Biochemist: Which surface does the nanobody cover on our target, the KTSC domain-containing protein from Candidatus Thermoplasmatota?

The target sequence is: MKNTHEHIWVWVQDSLLYKAVYRLKDCSFIVYNDQDEVILRYTGVTPEQLEQLQRMFVRIGAKQLPNQAAPFTYL

The starting nanobody is: QWQLVESGGGLVQAGGSLRLSCTASGFIFMFYSFGWYRQTAGNEREWVAFINFLGNTNYADSVKGRFTISRDNAKNTVYLQMNSLKPEDTAVYYCAAVAEIGVPKNAEDMSYWGQGTPVTVSS

A model of the two together, with the target as the first chain:
Amino acid sequence: MKNTHEHIWVWVQDSLLYKAVYRLKDCSFIVYNDQDEVILRYTGVTPEQLEQLQRMFVRIGAKQLPNQAAPFTYL
Amino acid sequence: QWQLVESGGGLVQAGGSLRLSCTASGFIFMFYSFGWYRQTAGNEREWVAFINFLGNTNYADSVKGRFTISRDNAKNTVYLQMNSLKPEDTAVYYCAAVAEIGVPKNAEDMSYWGQGTPVTVSS
Repeated sequence: MKNTHEHIWVWVQDSLLYKAVYRLKDCSFIVYNDQDEVILRYTGVTPEQLEQLQRMFVRIGAKQLPNQAAPFTYL
Repeated sequence: QWQLVESGGGLVQAGGSLRLSCTASGFIFMFYSFGWYRQTAGNEREWVAFINFLGNTNYADSVKGRFTISRDNAKNTVYLQMNSLKPEDTAVYYCAAVAEIGVPKNAEDMSYWGQGTPVTVSS
């Protein structure tokens, strides 16, 4: 399965860096702290809910990172 | 840790309205889903409403069209707007939180609970 099925966001809250990863393959949504420790894990977040998830991250000022497998065409 | 504190309960006439609040102490509030439950003496807690961390809502059939759950992530607060209240709505109302996208099958699967706020609807 292609890595293009991941969505990654980063943001700062209370001077701490957080990262969230959504994986389409298994509908998982995982939030990490700045030590790469999992602080929240959901399953069952469907692809239809992805737009809502993206809007939530925009509201909090998160940046969406390029997928690691994404082609260089995004520059 | 997490603390959930309900407020806004009280005595109200049938047909009236009340808004309950649930304020959470927690830095990850926006990634938790919340439910309202109610309990009468001698009975199990009854699920009333649920709002997931994305803002999607679900309601028990007994309150659909009368109750509205909402959240304000900036204030770490969940609300239950209760309209067209009936004497049958009399209960202690509890706020609860969980890291799940859907309504848990059992109330015991909720991770955190408030202490409850009593609501009395007089005829």

Structural biologist: It covers a patch where strands meet helical structure. The target's strands supply Trp11, Phe29, Leu40 and Tyr42, and its helical side supplies Gln49, Gln52, Leu53, Met56, Phe57 and Ile60. All structures and binding outcomes here are computed, not measured. Numbering is sequential along each chain and follows no antibody scheme.

Biochemist: Call the best design so far the baseline; changes are always in the binder. With leucine in place of Phe27, is the design predicted to bind more strongly or more weakly?

Structural biologist: Neither; it is predicted to bind about equally, so the baseline stays. In CDR1, Phe27 makes a backbone hydrogen bond to target Gln13, while leucine has no lasting contact. That bond seems to contribute little.

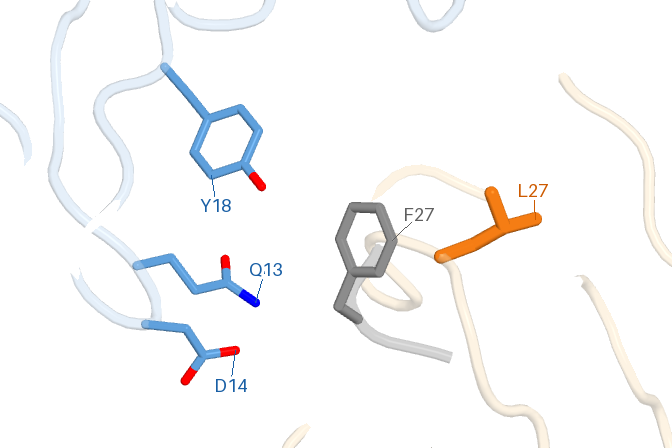
Leucine in place of Phe27 near target Gln13, Asp14 and Tyr18, with the old side chain gray, the new one orange and target residues blue. In every panel, a dashed line is a polar contact in that particular model; the description keeps to bonds found in a majority of the models.

Biochemist: If a design with arginine in place of Phe31 were built, would it beat the baseline?

Structural biologist: Probably not; it is predicted to fall far short. Phe31, in CDR1, nestles among target Trp11, Phe29, Val31, Leu40, Met56 and Phe57, with a backbone hydrogen bond to target Tyr42. The arginine design cannot be placed reliably, plausibly because this oily pocket offers nothing to offset a buried charge.

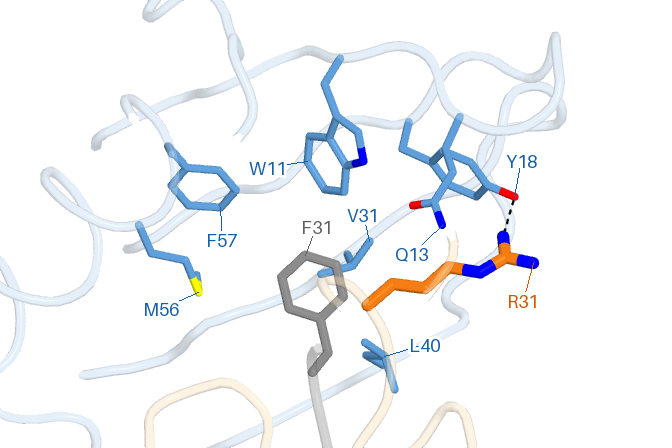
Arginine in place of Phe31, with target Trp11, Leu40, Met56 and Phe57.

Biochemist: Would arginine in place of Glu100, with alanine in place of both Val103 and Glu108, compromise the binder's hold?

Structural biologist: Unlikely; the predicted hold stays about the same, and the changes are not kept. All lie in CDR3. Position 100 only grazes target Tyr42 with either charge, and the other two make no steady contact. Binder Ile101 settles against target Gln49, without evident benefit.

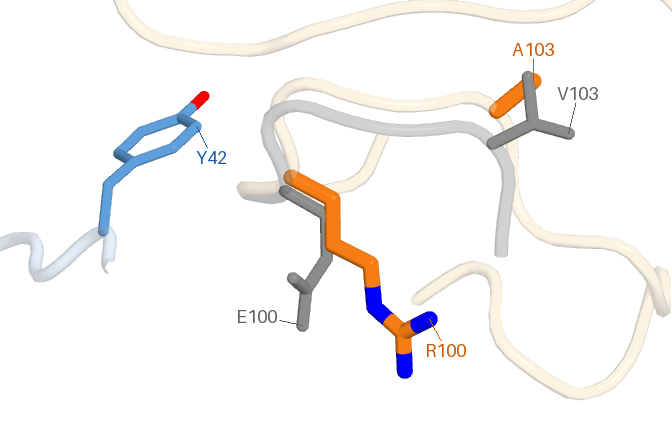
Arginine in place of Glu100 and alanine in place of Val103, with target Tyr42.

Biochemist: Were the binder to carry tyrosine in place of both Met30 and Asn52, and serine in place of Asn56, how would it fare?

Structural biologist: It is expected to fare worse than the baseline. Met30 in CDR1 rests against target Ile60, while Asn52 and Asn56 in CDR2 skim target Gln49. The new rings may be awkward to accommodate, but the arrangement is too uncertain to blame any one change.

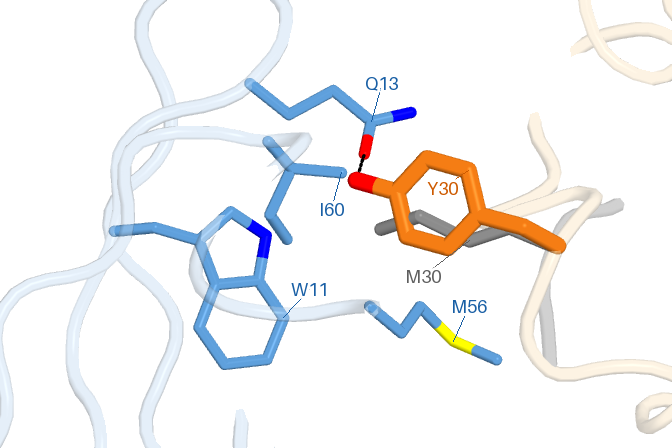
Tyrosine in place of Met30, with target Trp11, Met56 and Ile60.

Biochemist: Does leucine in place of Ile28, with arginine in place of Glu100, undermine what the baseline does well?

Structural biologist: No, predicted binding improves, and this becomes the baseline. Ile28 in CDR1 contacts target Leu40; leucine also reaches target Tyr18 and Ile39. Position 100 still just brushes target Tyr42. Elsewhere, binder Leu54 gains a backbone hydrogen bond to target Gln52, and binder Phe31 loses target Val31. Leucine branches farther from the backbone, which may suit these strands, though neither change is tested alone.

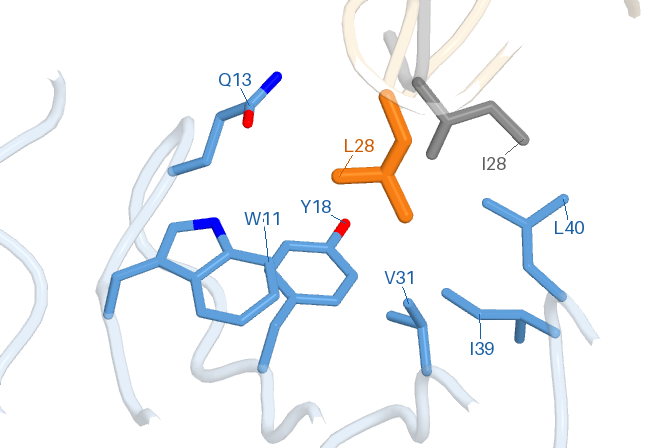
Leucine in place of Ile28, with target Tyr18, Ile39 and Leu40.

Biochemist: Which describes tyrosine in place of Arg100 with valine in place of Ile101: stronger than the baseline, or weaker?

Structural biologist: Weaker, by prediction. Tyrosine hardly meets target Tyr42, just like arginine. Ile101 lightly brushes target Tyr42, Thr43, Gly44 and Gln49, whereas valine sits against Tyr42 and Gly44. Those closer contacts don't explain the decline.

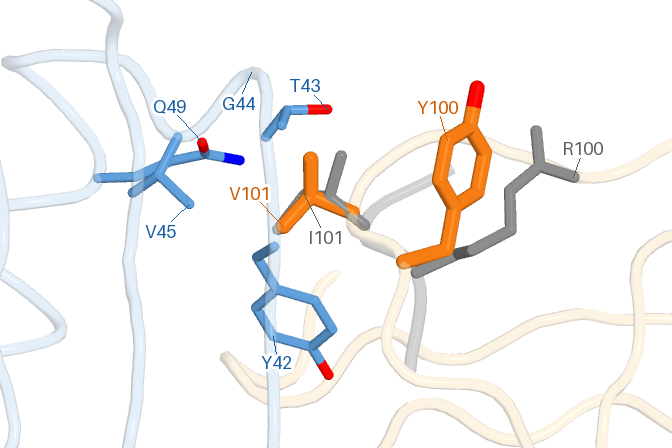
Valine in place of Ile101 and tyrosine in place of Arg100, with target Tyr42, Gly44 and Gln49.

Biochemist: Assuming a design had asparagine in place of Phe53, would it outdo the baseline?

Structural biologist: Probably not; its modelled binding is far weaker. Phe53 in CDR2 bridges the target's strand residues Phe29 and Tyr42 and its helical Leu53 and Met56. Asparagine trades that for a hydrogen bond to Tyr42, and binder Leu54 loses its bond to target Gln52. Binder Met30 gains target Trp11 and binder Ile101 gains target Tyr42, but these apparently cannot replace a ring filling a hydrophobic hollow.

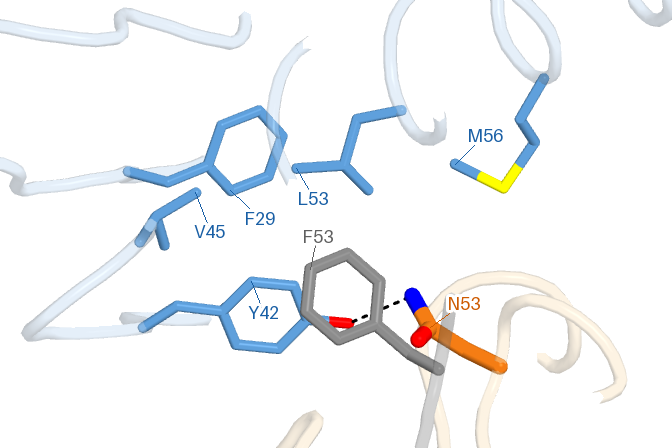
Asparagine in place of Phe53, with target Phe29, Tyr42, Leu53 and Met56.

Biochemist: Would arginine in place of Leu54 be likely to loosen the hold?

Structural biologist: Yes, severely, in the prediction. Leu54 in CDR2 lies along target Gln49, Gln52 and Leu53, and with arginine no dependable binding position emerges. Despite its polar glutamines, this helical surface may prefer a compact nonpolar partner against their carbon stems.

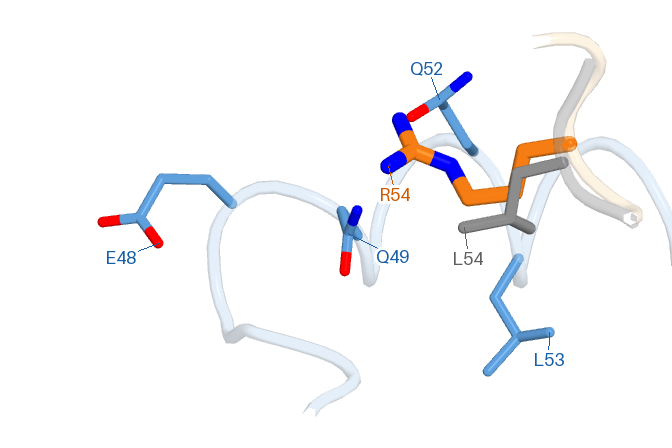
Arginine in place of Leu54, laid onto the earlier design's pose, with target Glu48, Gln49, Gln52 and Leu53.

Biochemist: How would the binder fare with leucine in place of Ile101, proline in place of Val103 and aspartate in place of Ser111?

Structural biologist: Better, the prediction says, and all three enter the baseline. Isoleucine's glancing contacts give way to leucine packed against target Tyr42 and the target's loop residues Gly44 and Val45. Positions 103 and 111 have no steady contact before or after. Leucine may fit better and proline may stiffen CDR3, but the gain belongs to the set.

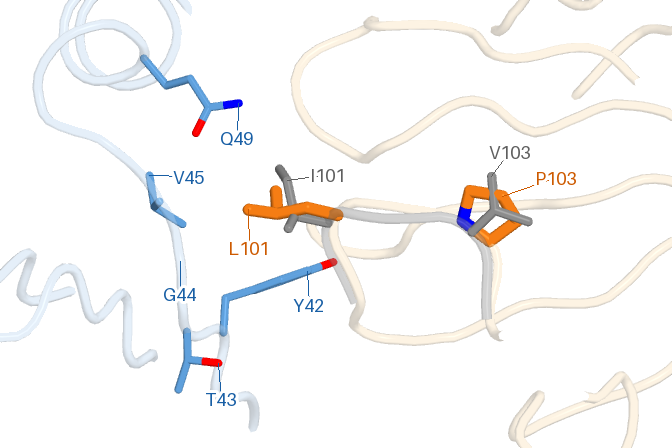
Leucine in place of Ile101 and proline in place of Val103, with target Tyr42, Gly44 and Val45.

Biochemist: Does alanine in place of Glu108, by itself, undercut the baseline?

Structural biologist: No, it is predicted to keep pace, and Glu108 stays. Neither side chain engages the target steadily, so this CDR3 charge appears to matter little.

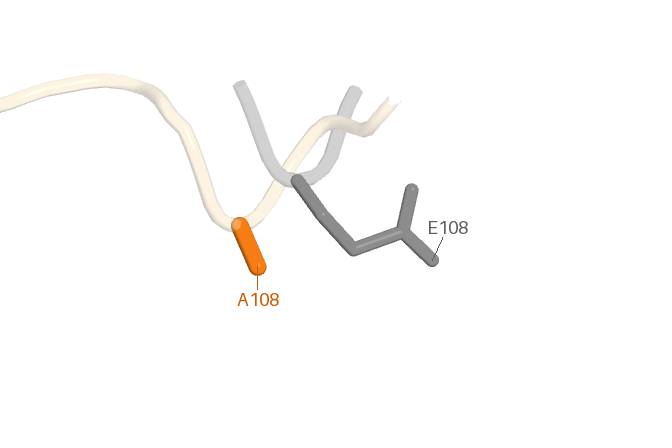
Alanine in place of Glu108, with no target residue close enough to draw.

Biochemist: With isoleucine in place of both Leu28 and Leu101, is the binder stronger or weaker?

Structural biologist: Much weaker, as modelled. Position 28 keeps target Tyr18 and Ile39 but loses Leu40. Position 101 leaves target Tyr42, Gly44 and Val45 for Gln49. Leucine and isoleucine are isomers, so this suggests that branching shape matters, though each position's share is unknown.

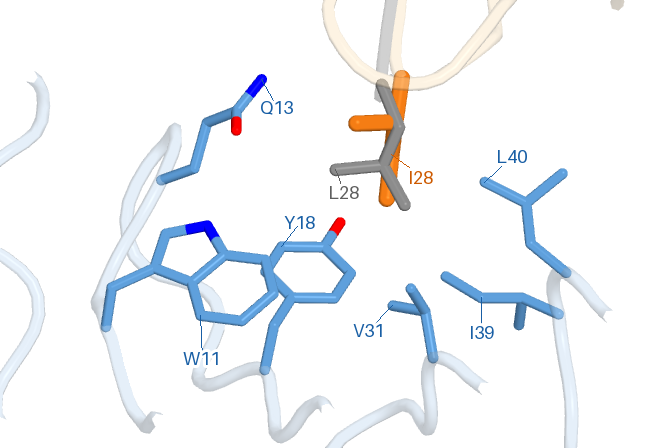
Isoleucine in place of Leu28, with target Tyr18, Ile39 and Leu40.

Biochemist: Would a design built with arginine in place of Phe53 beat the baseline?

Structural biologist: Probably not; it is expected to trail far behind. The ring that contacts target Phe29, Tyr42, Leu53 and Met56 is gone, and the docking becomes uncertain. Arginine has bulk, but its charge presumably suits this hollow poorly.

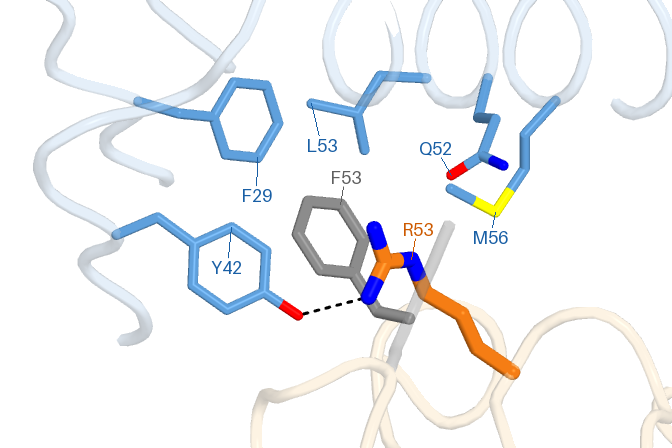
Arginine in place of Phe53, with target Phe29, Tyr42, Leu53 and Met56.

Biochemist: Would methionine in place of Phe34 compromise the hold?

Structural biologist: Unlikely; the predicted hold tightens, making this the baseline. Neither residue at this CDR1 position has a stable target contact, and binder Leu28 even loses target Leu40, so the contacts don't explain the gain. A more flexible side chain might let the binding loops settle differently, but that is conjecture.

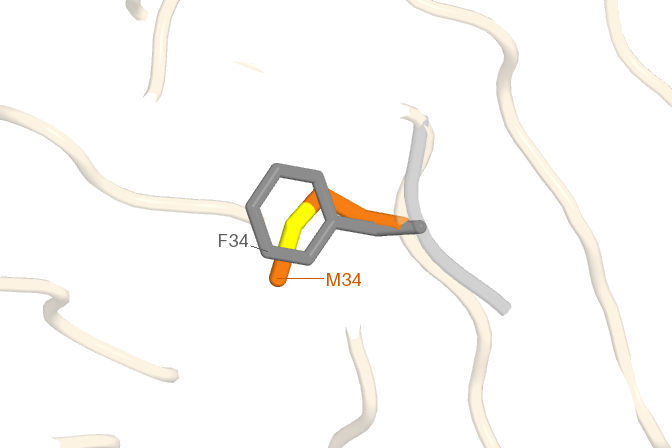
Methionine in place of Phe34, with no target residue near enough to show.

Biochemist: Were it to carry tyrosine in place of Phe31, histidine in place of Leu54 and tryptophan in place of Val98, how would it compare?

Structural biologist: Its predicted binding is far worse, with no trustworthy placement. Tyrosine adds a hydroxyl to the ring that occupies the pocket by target Trp11 and Phe57. Histidine brings polarity where leucine meets target Leu53, and tryptophan adds bulk in CDR3 where valine grazes target Tyr42. Any of them could be responsible.

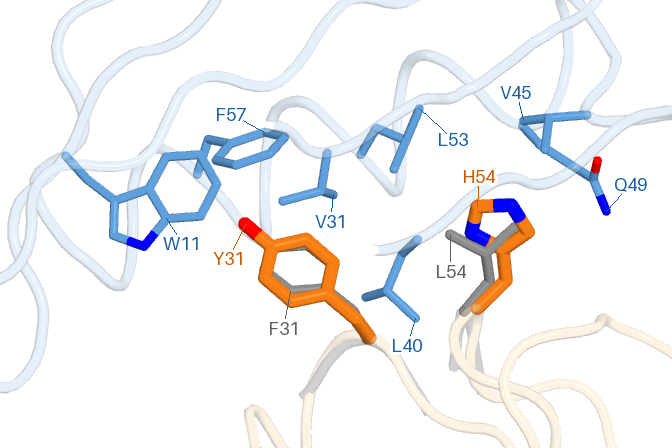
Tyrosine in place of Phe31 and histidine in place of Leu54, laid onto the earlier design's pose, with target Trp11, Gln49, Leu53 and Phe57.

Biochemist: Does histidine in place of Phe53, with tryptophan in place of Leu101, undermine the baseline?

Structural biologist: Yes, computed binding drops sharply. Of phenylalanine's partners, histidine keeps only target Tyr42. Tryptophan retains target Tyr42 and Val45 and adds Gln49 and Leu53, while binder Leu54 loses those last two and its hydrogen bond to target Gln52. Binder Met30 gains target Trp11. Tryptophan may displace Leu54, and the smaller, more polar histidine may fill the hollow poorly.

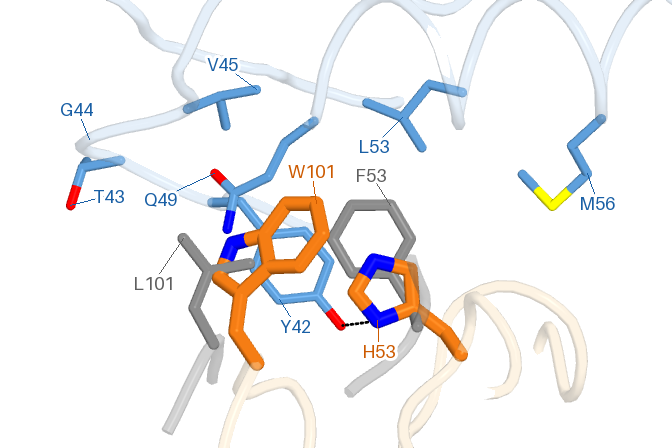
Tryptophan in place of Leu101 and histidine in place of Phe53, with target Tyr42, Val45, Gln49 and Leu53.

Biochemist: Does histidine in place of Leu101 make a stronger binder or a weaker one?

Structural biologist: A weaker one, by prediction. Leucine lies against target Tyr42 and Val45. Histidine contacts target Gly44 and Val45 and hydrogen bonds to the backbone of target Thr43, while binder Phe53 loses target Leu53. The new bond seemingly fails to repay the lost nonpolar packing.

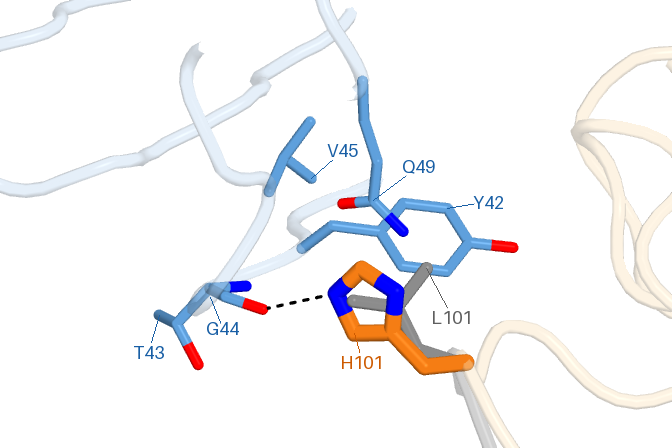
Histidine in place of Leu101, with target Tyr42, Thr43, Gly44 and Val45.

Biochemist: Given tyrosine in place of Met30, leucine in place of Ala99 and phenylalanine in place of Arg100, would the design surpass the baseline?

Structural biologist: Probably not; it is predicted to fall far short. In the baseline, Met30 contacts target Met56 and Ile60, and Ala99 sits against target Tyr42, which binder Arg100 only skims. Larger side chains at 30 or 99 might crowd the interface, but the new complex is too uncertain to tell.

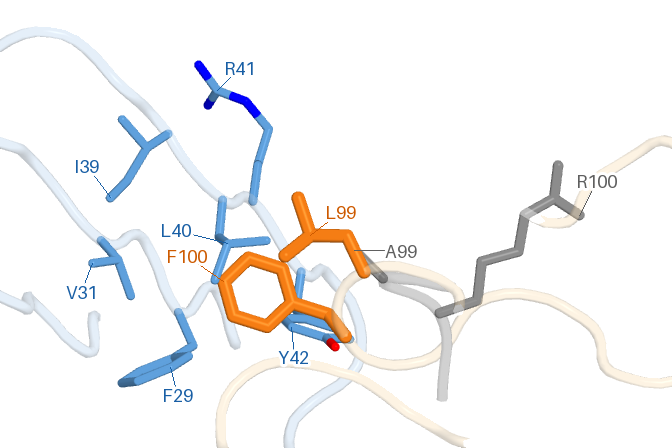
Leucine in place of Ala99 and phenylalanine in place of Arg100, laid onto the earlier design's pose, with target Leu40, Arg41 and Tyr42.

Biochemist: Would asparagine in place of Phe53, with isoleucine in place of Val98, weaken the hold?

Structural biologist: Yes, the expected loss is large, and no reliable arrangement appears. Val98 has only slight contact with target Tyr42, whereas Phe53 fills the hollow beside it. Losing the ring is the likelier cause, since asparagine alone is very costly in an earlier baseline.

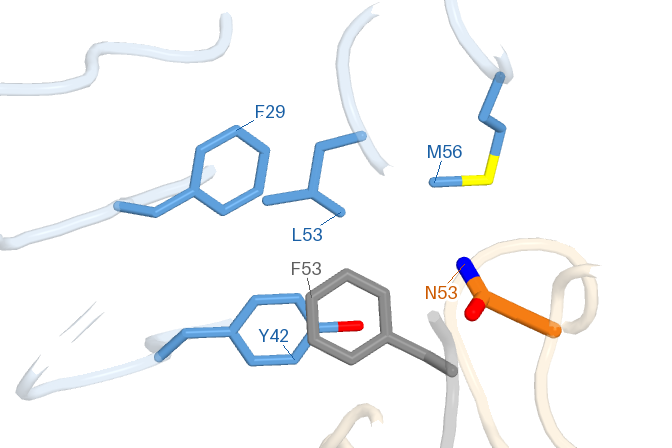
Asparagine in place of Phe53, beside target Phe29, Tyr42, Leu53 and Met56.

Biochemist: Which design is best overall?

Structural biologist: The one with leucine in place of Ile28, methionine in place of Phe34, arginine in place of Glu100, leucine in place of Ile101, proline in place of Val103 and aspartate in place of Ser111. It is predicted to bind far better than the start, with moderate confidence in its interface.

Its sequence is: QWQLVESGGGLVQAGGSLRLSCTASGFLFMFYSMGWYRQTAGNEREWVAFINFLGNTNYADSVKGRFTISRDNAKNTVYLQMNSLKPEDTAVYYCAAVARLGPPKNAEDMDYWGQGTPVTVSS

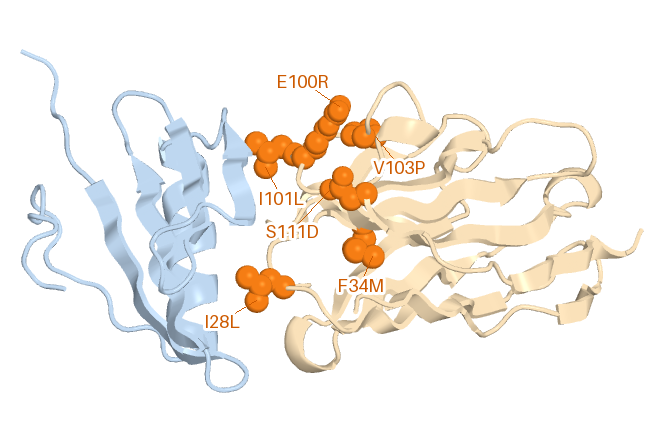
The final complex, with the target pale blue, the binder pale orange and side chains that differ from the start as orange spheres.

Biochemist: So what does this target want from a binder?

Structural biologist: The predictions favor closely fitted nonpolar side chains. At the centre are binder Phe31, in the pocket by target Trp11 and Phe57, and binder Phe53, between target Tyr42 and the helical side. Around them, the favored binder has Leu54 along that helical surface, Leu28 against target Tyr18 and Ile39, and Leu101 against target Tyr42 and Val45. Binder Met30, Tyr32 and the small Ala99 complete the interface, and methionine is favored at 34 without steady contact.

The predictions disfavor arginine at 31, 53 or 54, and trading packing for a hydrogen bond at 53 or 101. Extra bulk around the interface also fares poorly, though only combined changes test it. Even isoleucine at 28 and 101 together is costly, so shape appears to count alongside hydrophobicity.